Interviewer: The target is a bacterial DUF1847 domain-containing protein, or possibly one domain of it.

Target sequence: MPVYLKDVNDFPELESLKSVLMIPCRFCPAASMAVRKNRPYFEFLRTFLKTASYEELIDTIKSNLEEKGVKTDVFRSYLPHQFVVCMWTVRRRKKLLKRAAKYDALLVLGCEAALDTVHDAVKSTSCKVLQGMKSEGIMSIQPMFHRPCNISLELNHVTPLVHQAEHSVPWIKL

Starting minibinder: SVDDELEKVASQIIKAIIERAIREGKLDVAMRVFNAWYAVSMEDYESDEDLLAALLKVIREGERLLN

Predicted structure:
Amino acid sequence: MPVYLKDVNDFPELESLKSVLMIPCRFCPAASMAVRKNRPYFEFLRTFLKTASYEELIDTIKSNLEEKGVKTDVFRSYLPHQFVVCMWTVRRRKKLLKRAAKYDALLVLGCEAALDTVHDAVKSTSCKVLQGMKSEGIMSIQPMFHRPCNISLELNHVTPLVHQAEHSVPWIKL
Amino acid sequence: SVDDELEKVASQIIKAIIERAIREGKLDVAMRVFNAWYAVSMEDYESDEDLLAALLKVIREGERLLN
């Protein structure tokens, strides 16, 4: 079940920095943008495995930071397993570690699992790692296939992250 | 880096092979090439040269299947 992620409008911690590397996860954030914008998740013959609404968000965040004088680059993914940050191989983590030395901070577009993966990958450094999206819950989605090769996502519901069962089950105190 | 640019180019070629397979109605070829590409993506190769050699094998097999 993908995490439903909301973009954050302001990054005041980044505005005083010289350089930022954006690290976009291309699963939960891309699915969240497709659902929220009511736009295709995949258009294989136009954008292949990129989600256009999410790529627009990435470009918007980059442009906004650059307007404020922050050099902003994107840690691009070219192999399909690299698209999902929490599933990164050791090799991908090492490439981030080498790249991170060039930047004041890393801005992770992803859930807490993506944030933890990036933090773990660069923990031997003093590089700052910030979460660039807010996790709002687990979304239930249904893929819809459209000819010739488009996939859209229909949102059924979002379940909040709050641990309601643990807070409301007194018999566990035994 | 040079290794990142080679990964990019190899991935663009593999994407083009998959797109051609889809346009020609050869969905079995498209799925086979995608699955090979994903498997290479998941493998923890010891060097970038080994990764690129594996990507080239995916490209050659995809081109062979499309003729």
């Amino acid at each position: 079940m993908p995490v439903y992620l909301k973009d954050v409008n302001d990054f005041p911690e980044l505005e005083s920095l010289k350089s930022v590397l954006m690290i976009p996860c291309r699963f939960c954030p891309a699915a969240s943008m497709a659902v929220r914008k009511n736009r295709p998740y995949f258009e294989f013959l136009r954008t292949f495995l990129k989600t256009a609404s999410y790529e627009e968000l990435i470009d918007t965040i980059k442009s906004n930071l650059e307007e404020k004088g922050v050099k902003t680059d994107v840690f691009r993914s070219y192999l399909p397993h690299q698209f999902v940050v929490c599933m990164w191989t050791v090799r991908r983590r090492k490439k981030l570690l080498k790249r991170a030395a060039k930047y004041d901070a890393l801005l992770v577009l992803g859930c807490e699992a993506a944030l933890d993966t990036v933090h773990d990958a660069v923990k031997s450094t003093s590089c700052k790692v910030l979460q660039g999206m807010k996790s709002e819950g687990i979304m239930s989605i249904q893929p819809m296939f459209h000819r010739p090769c488009n996939i859209s996502l229909e949102l059924n519901h979002v379940t909040p992250l709050v641990h309601q069962a643990e807070h409301s089950v007194p018999w566990i105190k035994l | 880096s040079v290794d990142d640019e080679l990964e990019k180019v190899a991935s663009q070629i593999i994407k083009a092979i998959i797109e051609r397979a889809i346009r020609e109605g050869k969905l079995d070829v498209a799925m086979r090439v995608f699955n090979a590409w994903y498997a290479v993506s998941m493998e923890d190769y010891e060097s970038d040269e080994d990764l690129l050699a594996a990507l080239l094998k995916v490209i050659r097999e995809g081109e062979r299947l499309l003729n």

Designer: Every structure and binding effect here is inferred by computation rather than observed.

Interviewer: What does the binder substitution E7→D do to the strength of the complex?

Designer: Nothing notable is predicted. E7, in the binder's first helix, forms a salt bridge with target K95. The shorter aspartate instead rests against target Y78 and L79 and hydrogen-bonds to Q82. Binder D4 switches from target K95 to R99, and binder I18 and I22 reach target F44, but binder S41 loses some of its contacts. Gains and losses seem to cancel, and the starting design remains the incumbent.

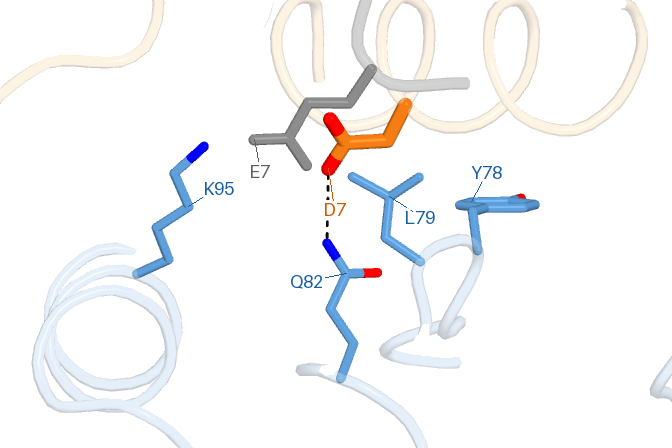
E7→D beside target Y78, L79, Q82 and K95, with the old side chain gray, the new one orange and target residues blue. Dashes in these pictures mark polar contacts in a single prediction; a bond that most other predictions lack is treated as absent in the text.

Interviewer: Does D4→W + S41→W + D48→E favour or disfavour binding?

Designer: It strongly disfavours predicted binding, leaving no reliable bound structure. In the incumbent, D4 pairs with target K95, while D48 in the third helix only grazes the target. S41, in the second helix, nestles against target L79, P80 and H81 and hydrogen-bonds to the H81 backbone. Tryptophan may be too big there, but the blame could lie with any of these substitutions.

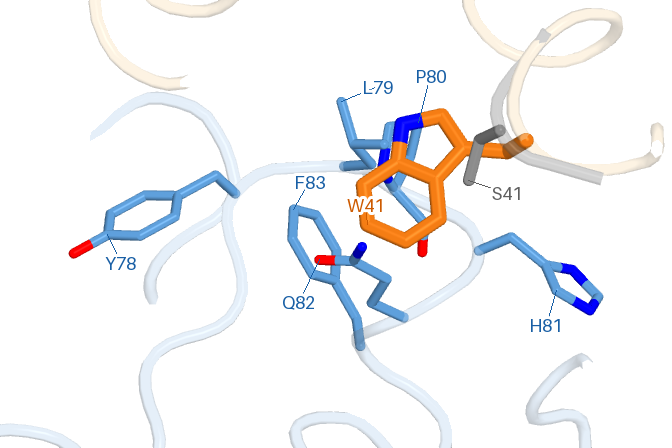
S41→W laid onto the earlier design's pose, with target Y78, L79, P80, H81, Q82 and F83.

Interviewer: Does S11→I + K15→V + D48→W bind less or more avidly than the incumbent?

Designer: Far less avidly, by prediction, and its placement is uncertain. Binder S11 lies against target Y78 and hydrogen-bonds to its backbone, which isoleucine's side chain cannot do. Binder K15 leans on target F48, where valine would have less reach, and tryptophan at 48 adds bulk near target R91 and K95. These possible causes cannot be separated.

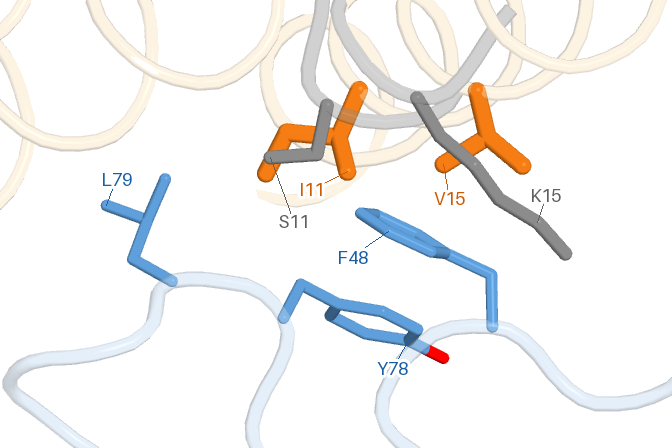
S11→I + K15→V with target F48, Y78 and L79.

Interviewer: Does M42→A cost us anything in binding?

Designer: No, it brings a large predicted gain. Methionine and alanine both touch target H81 from the second helix, but with alanine, D44 in the following binder loop also settles against target V90 and hydrogen-bonds to its backbone. The smaller side chain probably lets this region seat more closely. This variant becomes the incumbent.

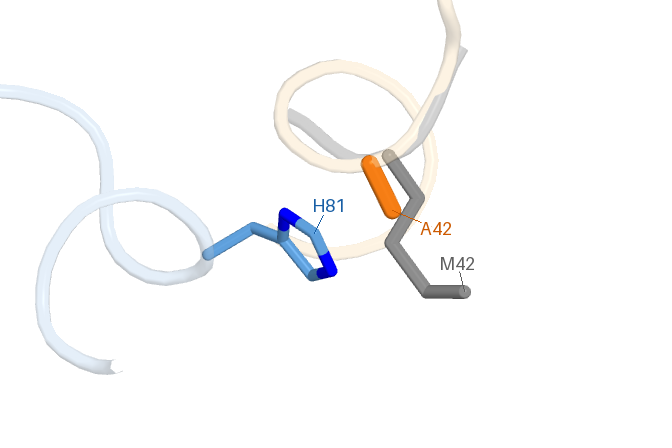
M42→A beside target H81.

Interviewer: How does A42→Q affect the strength of the complex?

Designer: It weakens the modelled complex greatly. Glutamine still touches target H81, while binder Y38 trades its packing against that histidine for a hydrogen bond. A longer, polar side chain may disturb the fit around H81, and the new bond evidently does not compensate. Alanine stays.

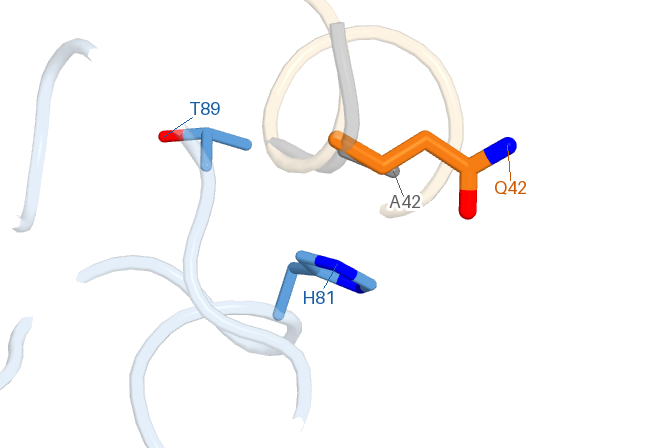
A42→Q with target H81 and T89.

Interviewer: Is K8→I + D44→Q + D48→H favourable or unfavourable for binding?

Designer: Very unfavourable in the prediction, which finds no dependable binding arrangement. In the incumbent, K8 lies against target Y78. D44 contacts target T89 and V90 and hydrogen-bonds to the backbone of V90 and R91, and D48 now forms a salt bridge with R91. Removing both negative charges beside that arginine is a plausible cause, though K8→I may contribute.

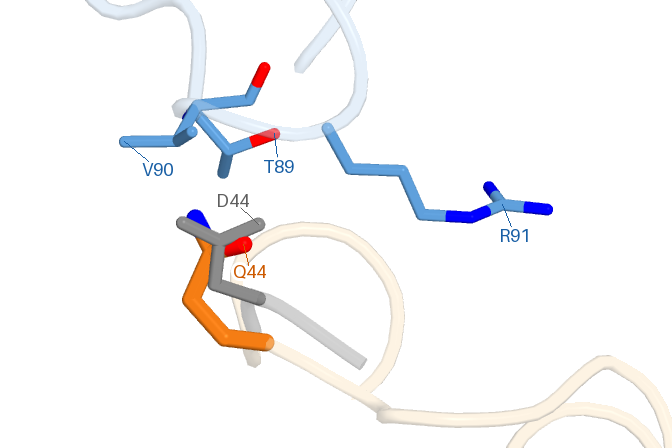
D44→Q with target T89, V90 and R91.

Interviewer: Would S41→V + A42→L + L55→Y bind more avidly or less?

Designer: Much less avidly, as modelled, with no trustworthy placement. Binder S41 and A42 sit against target H81, and L55 in the third helix touches target L79. All these side chains grow, and valine lacks serine's hydroxyl. Crowding along target L79 to H81 is a reasonable guess, without singling out one substitution.

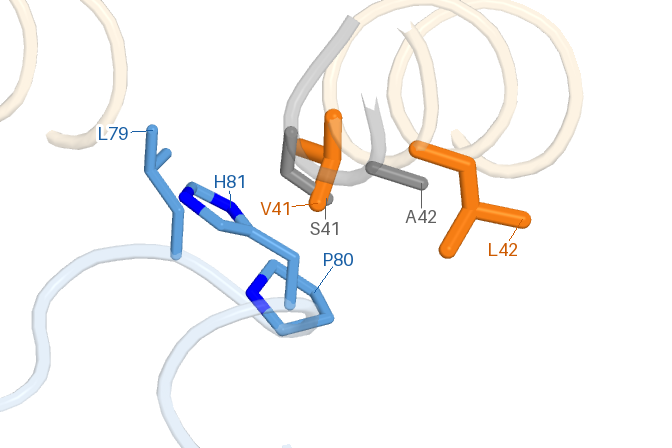
S41→V + A42→L with target L79, P80 and H81.

Interviewer: Is there any cost to E7→Q + S41→Q + A42→H?

Designer: Yes, a heavy predicted loss, and the bound structure is unresolved. The incumbent's E7 pairs with target R91 and K95, and neutral glutamine cannot form those salt bridges. The other substitutions put larger side chains beside target H81. Lost charge, crowding or both could be responsible.

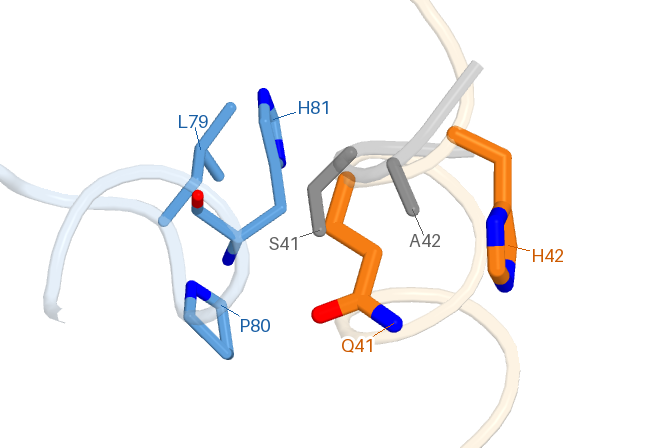
S41→Q + A42→H with target L79, P80 and H81.

Interviewer: What happens to the strength of the complex with A42→G?

Designer: It is predicted to fall sharply. Alanine's methyl group rests on target H81, whereas glycine only brushes H81 and T89. Binder E7 picks up contacts with target L79 and Q82, but that is not enough. Glycine probably leaves a gap and makes the helix less stable, so smaller is useful only down to alanine.

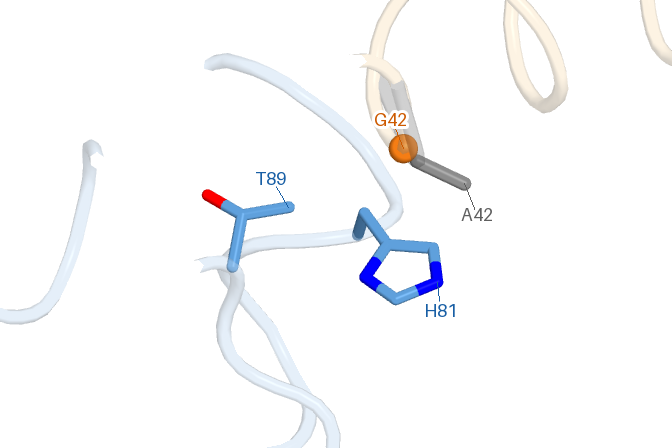
A42→G with target H81 and T89.

Interviewer: Does K8→A work for binding or against it?

Designer: Against it in the prediction, though less severely than the previous step. Alanine in the first helix still touches target Y78, but neighbouring binder E7 loses its salt bridge with target K95. Lysine's long hydrocarbon stem may cover the tyrosine better than a methyl group does. The incumbent keeps K8.

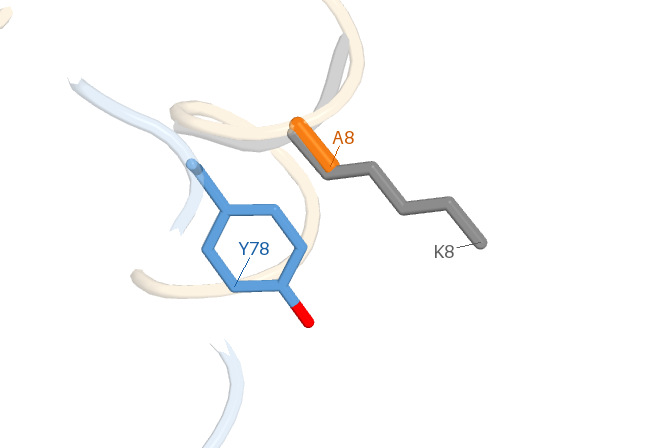
K8→A beside target Y78.

Interviewer: With A42→L alone, is binding more or less avid?

Designer: The expected binding is far less avid. Leucine keeps contact with target H81, and binder E7 reaches target L79, but binder D44 stops packing against target V90 and binder L55 leaves L79. The extra bulk seems to push nearby contacts apart. Methionine, glutamine and leucine all fare much worse than alanine, which suggests size matters more here than polarity.

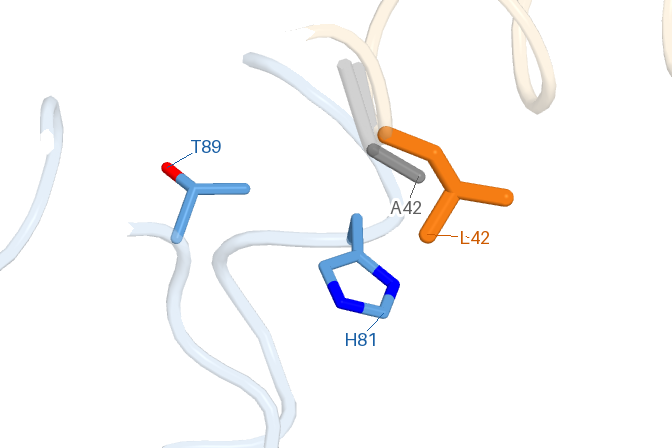
A42→L with target H81 and T89.

Interviewer: Do we give up any binding with E19→L?

Designer: No, predicted binding improves. In the first helix, E19 lies against target L45, a charged group beside a nonpolar one. Leucine touches both L45 and F48, and probably suits that oily patch better. Meanwhile, target K95 exchanges its salt bridge with binder E7 for one with binder D48. E19→L joins M42→A in the new incumbent.

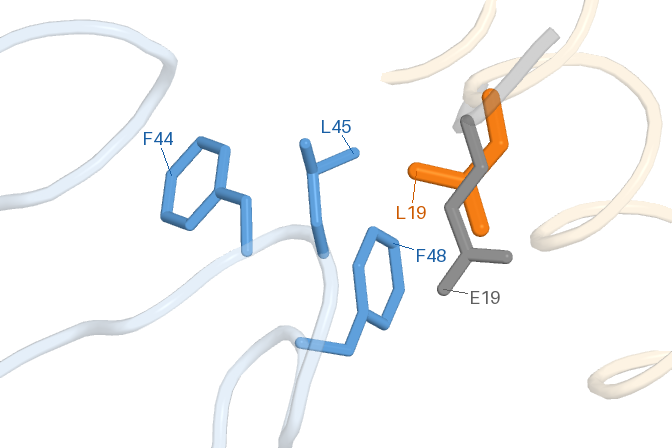
E19→L with target F44, L45 and F48.

Interviewer: What does S41→N do to the strength of the complex?

Designer: It drastically weakens the computed complex, and no convincing docked structure emerges. This step isolates the serine that fits against target L79, P80 and H81 and bonds to the H81 backbone. Asparagine can also hydrogen-bond, so polarity alone appears insufficient. The site probably needs serine's small size and hydroxyl geometry, consistent with the earlier combinations carrying tryptophan, valine or glutamine here.

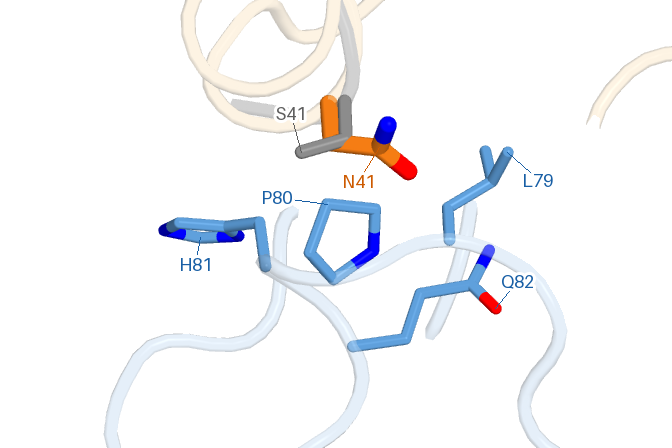
S41→N laid onto the earlier design's pose, with target L79, P80, H81 and Q82.

Interviewer: Does K15→E + E43→Q + L56→A favour or disfavour binding?

Designer: It favours binding, according to the prediction. Glutamate at 15 leans on target F48 as lysine does. Loop position 43 only skims target T89 either way, and position 56 in the third helix has no consistent target contact. Binder F34 even loses its contact with target L49. The contacts do not explain the gain, and no single substitution can be credited. All three pass into the incumbent.

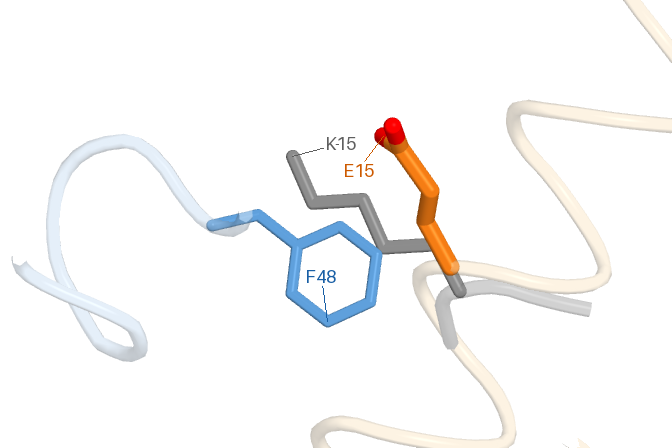
K15→E beside target F48.

Interviewer: Does E7→K bind less or more avidly than that incumbent?

Designer: Far less avidly, by prediction, with no credible placement on the target. E7 by now touches target L79, hydrogen-bonds to Q82 and forms a salt bridge with R91. Lysine reverses the charge near target R91 and K95, probably replacing attraction with repulsion. Glutamate stays.

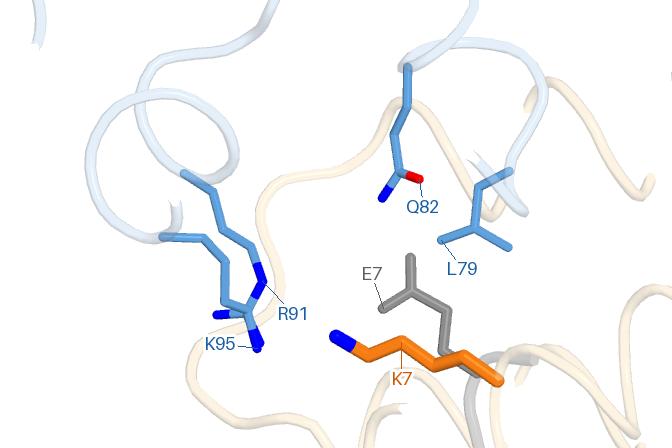
E7→K with target L79, Q82, R91 and K95.

Interviewer: Does E7→L cost us any binding?

Designer: Yes, the predicted loss is large. Leucine gives up glutamate's contacts and merely grazes target Y78. Binder W37, S41 and D44 also lose packing against target L49, P80 and T89, respectively. So the trouble at position 7 seems to go beyond repulsion. It appears to need an acidic group, which fits aspartate being tolerated in the starting design.

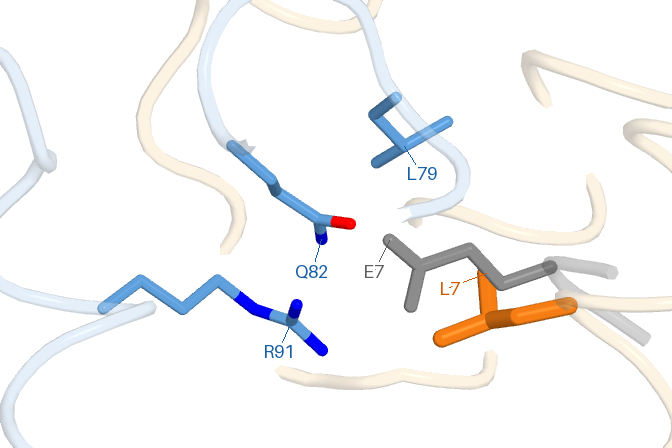
E7→L with target L79, Q82 and R91.

Interviewer: Which design comes out best overall?

Designer: The one carrying K15→E + E19→L + M42→A + E43→Q + L56→A. It is predicted to bind far better than the start, with a confidently modelled interface.

Final minibinder: SVDDELEKVASQIIEAIILRAIREGKLDVAMRVFNAWYAVSAQDYESDEDLLAALAKVIREGERLLN

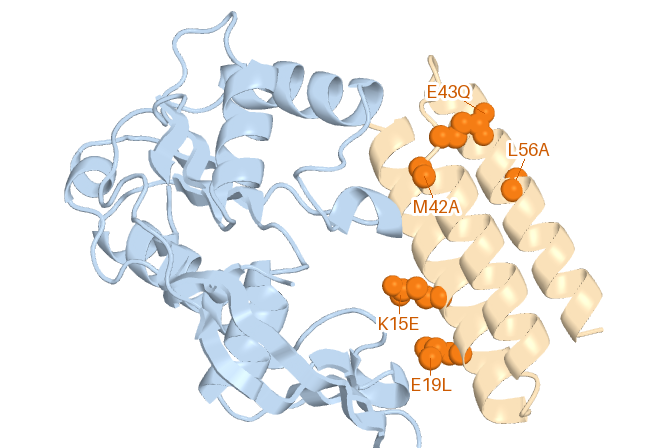
The whole final complex, with the target pale blue, the binder pale orange and side chains that differ from the start as orange spheres.

Interviewer: What does this target want from a binder?

Designer: The predictions favour small side chains facing target L79 to H81: serine at binder position 41 for the backbone hydrogen bond, and alanine at 42. They also favour an acid at 7, near target Q82 and R91, leucine at 19 by the nonpolar patch around target F48, and lysine over alanine at 8, against target Y78.

Other contacts are never tested singly, so their requirements are less certain. Binder D4 pairs with target K95, and D48 with both R91 and K95. Binder S11 bonds to the backbone of target Y78, and D44 to that of V90 and R91. Binder E15, I18 and W37 cover target F48, W37 and Y38 meet P80, and L51 and L55 rest on L79.

The predictions argue against enlarging positions 41 or 42, putting glycine at 42, or replacing the acid at 7 with a positive or nonpolar side chain.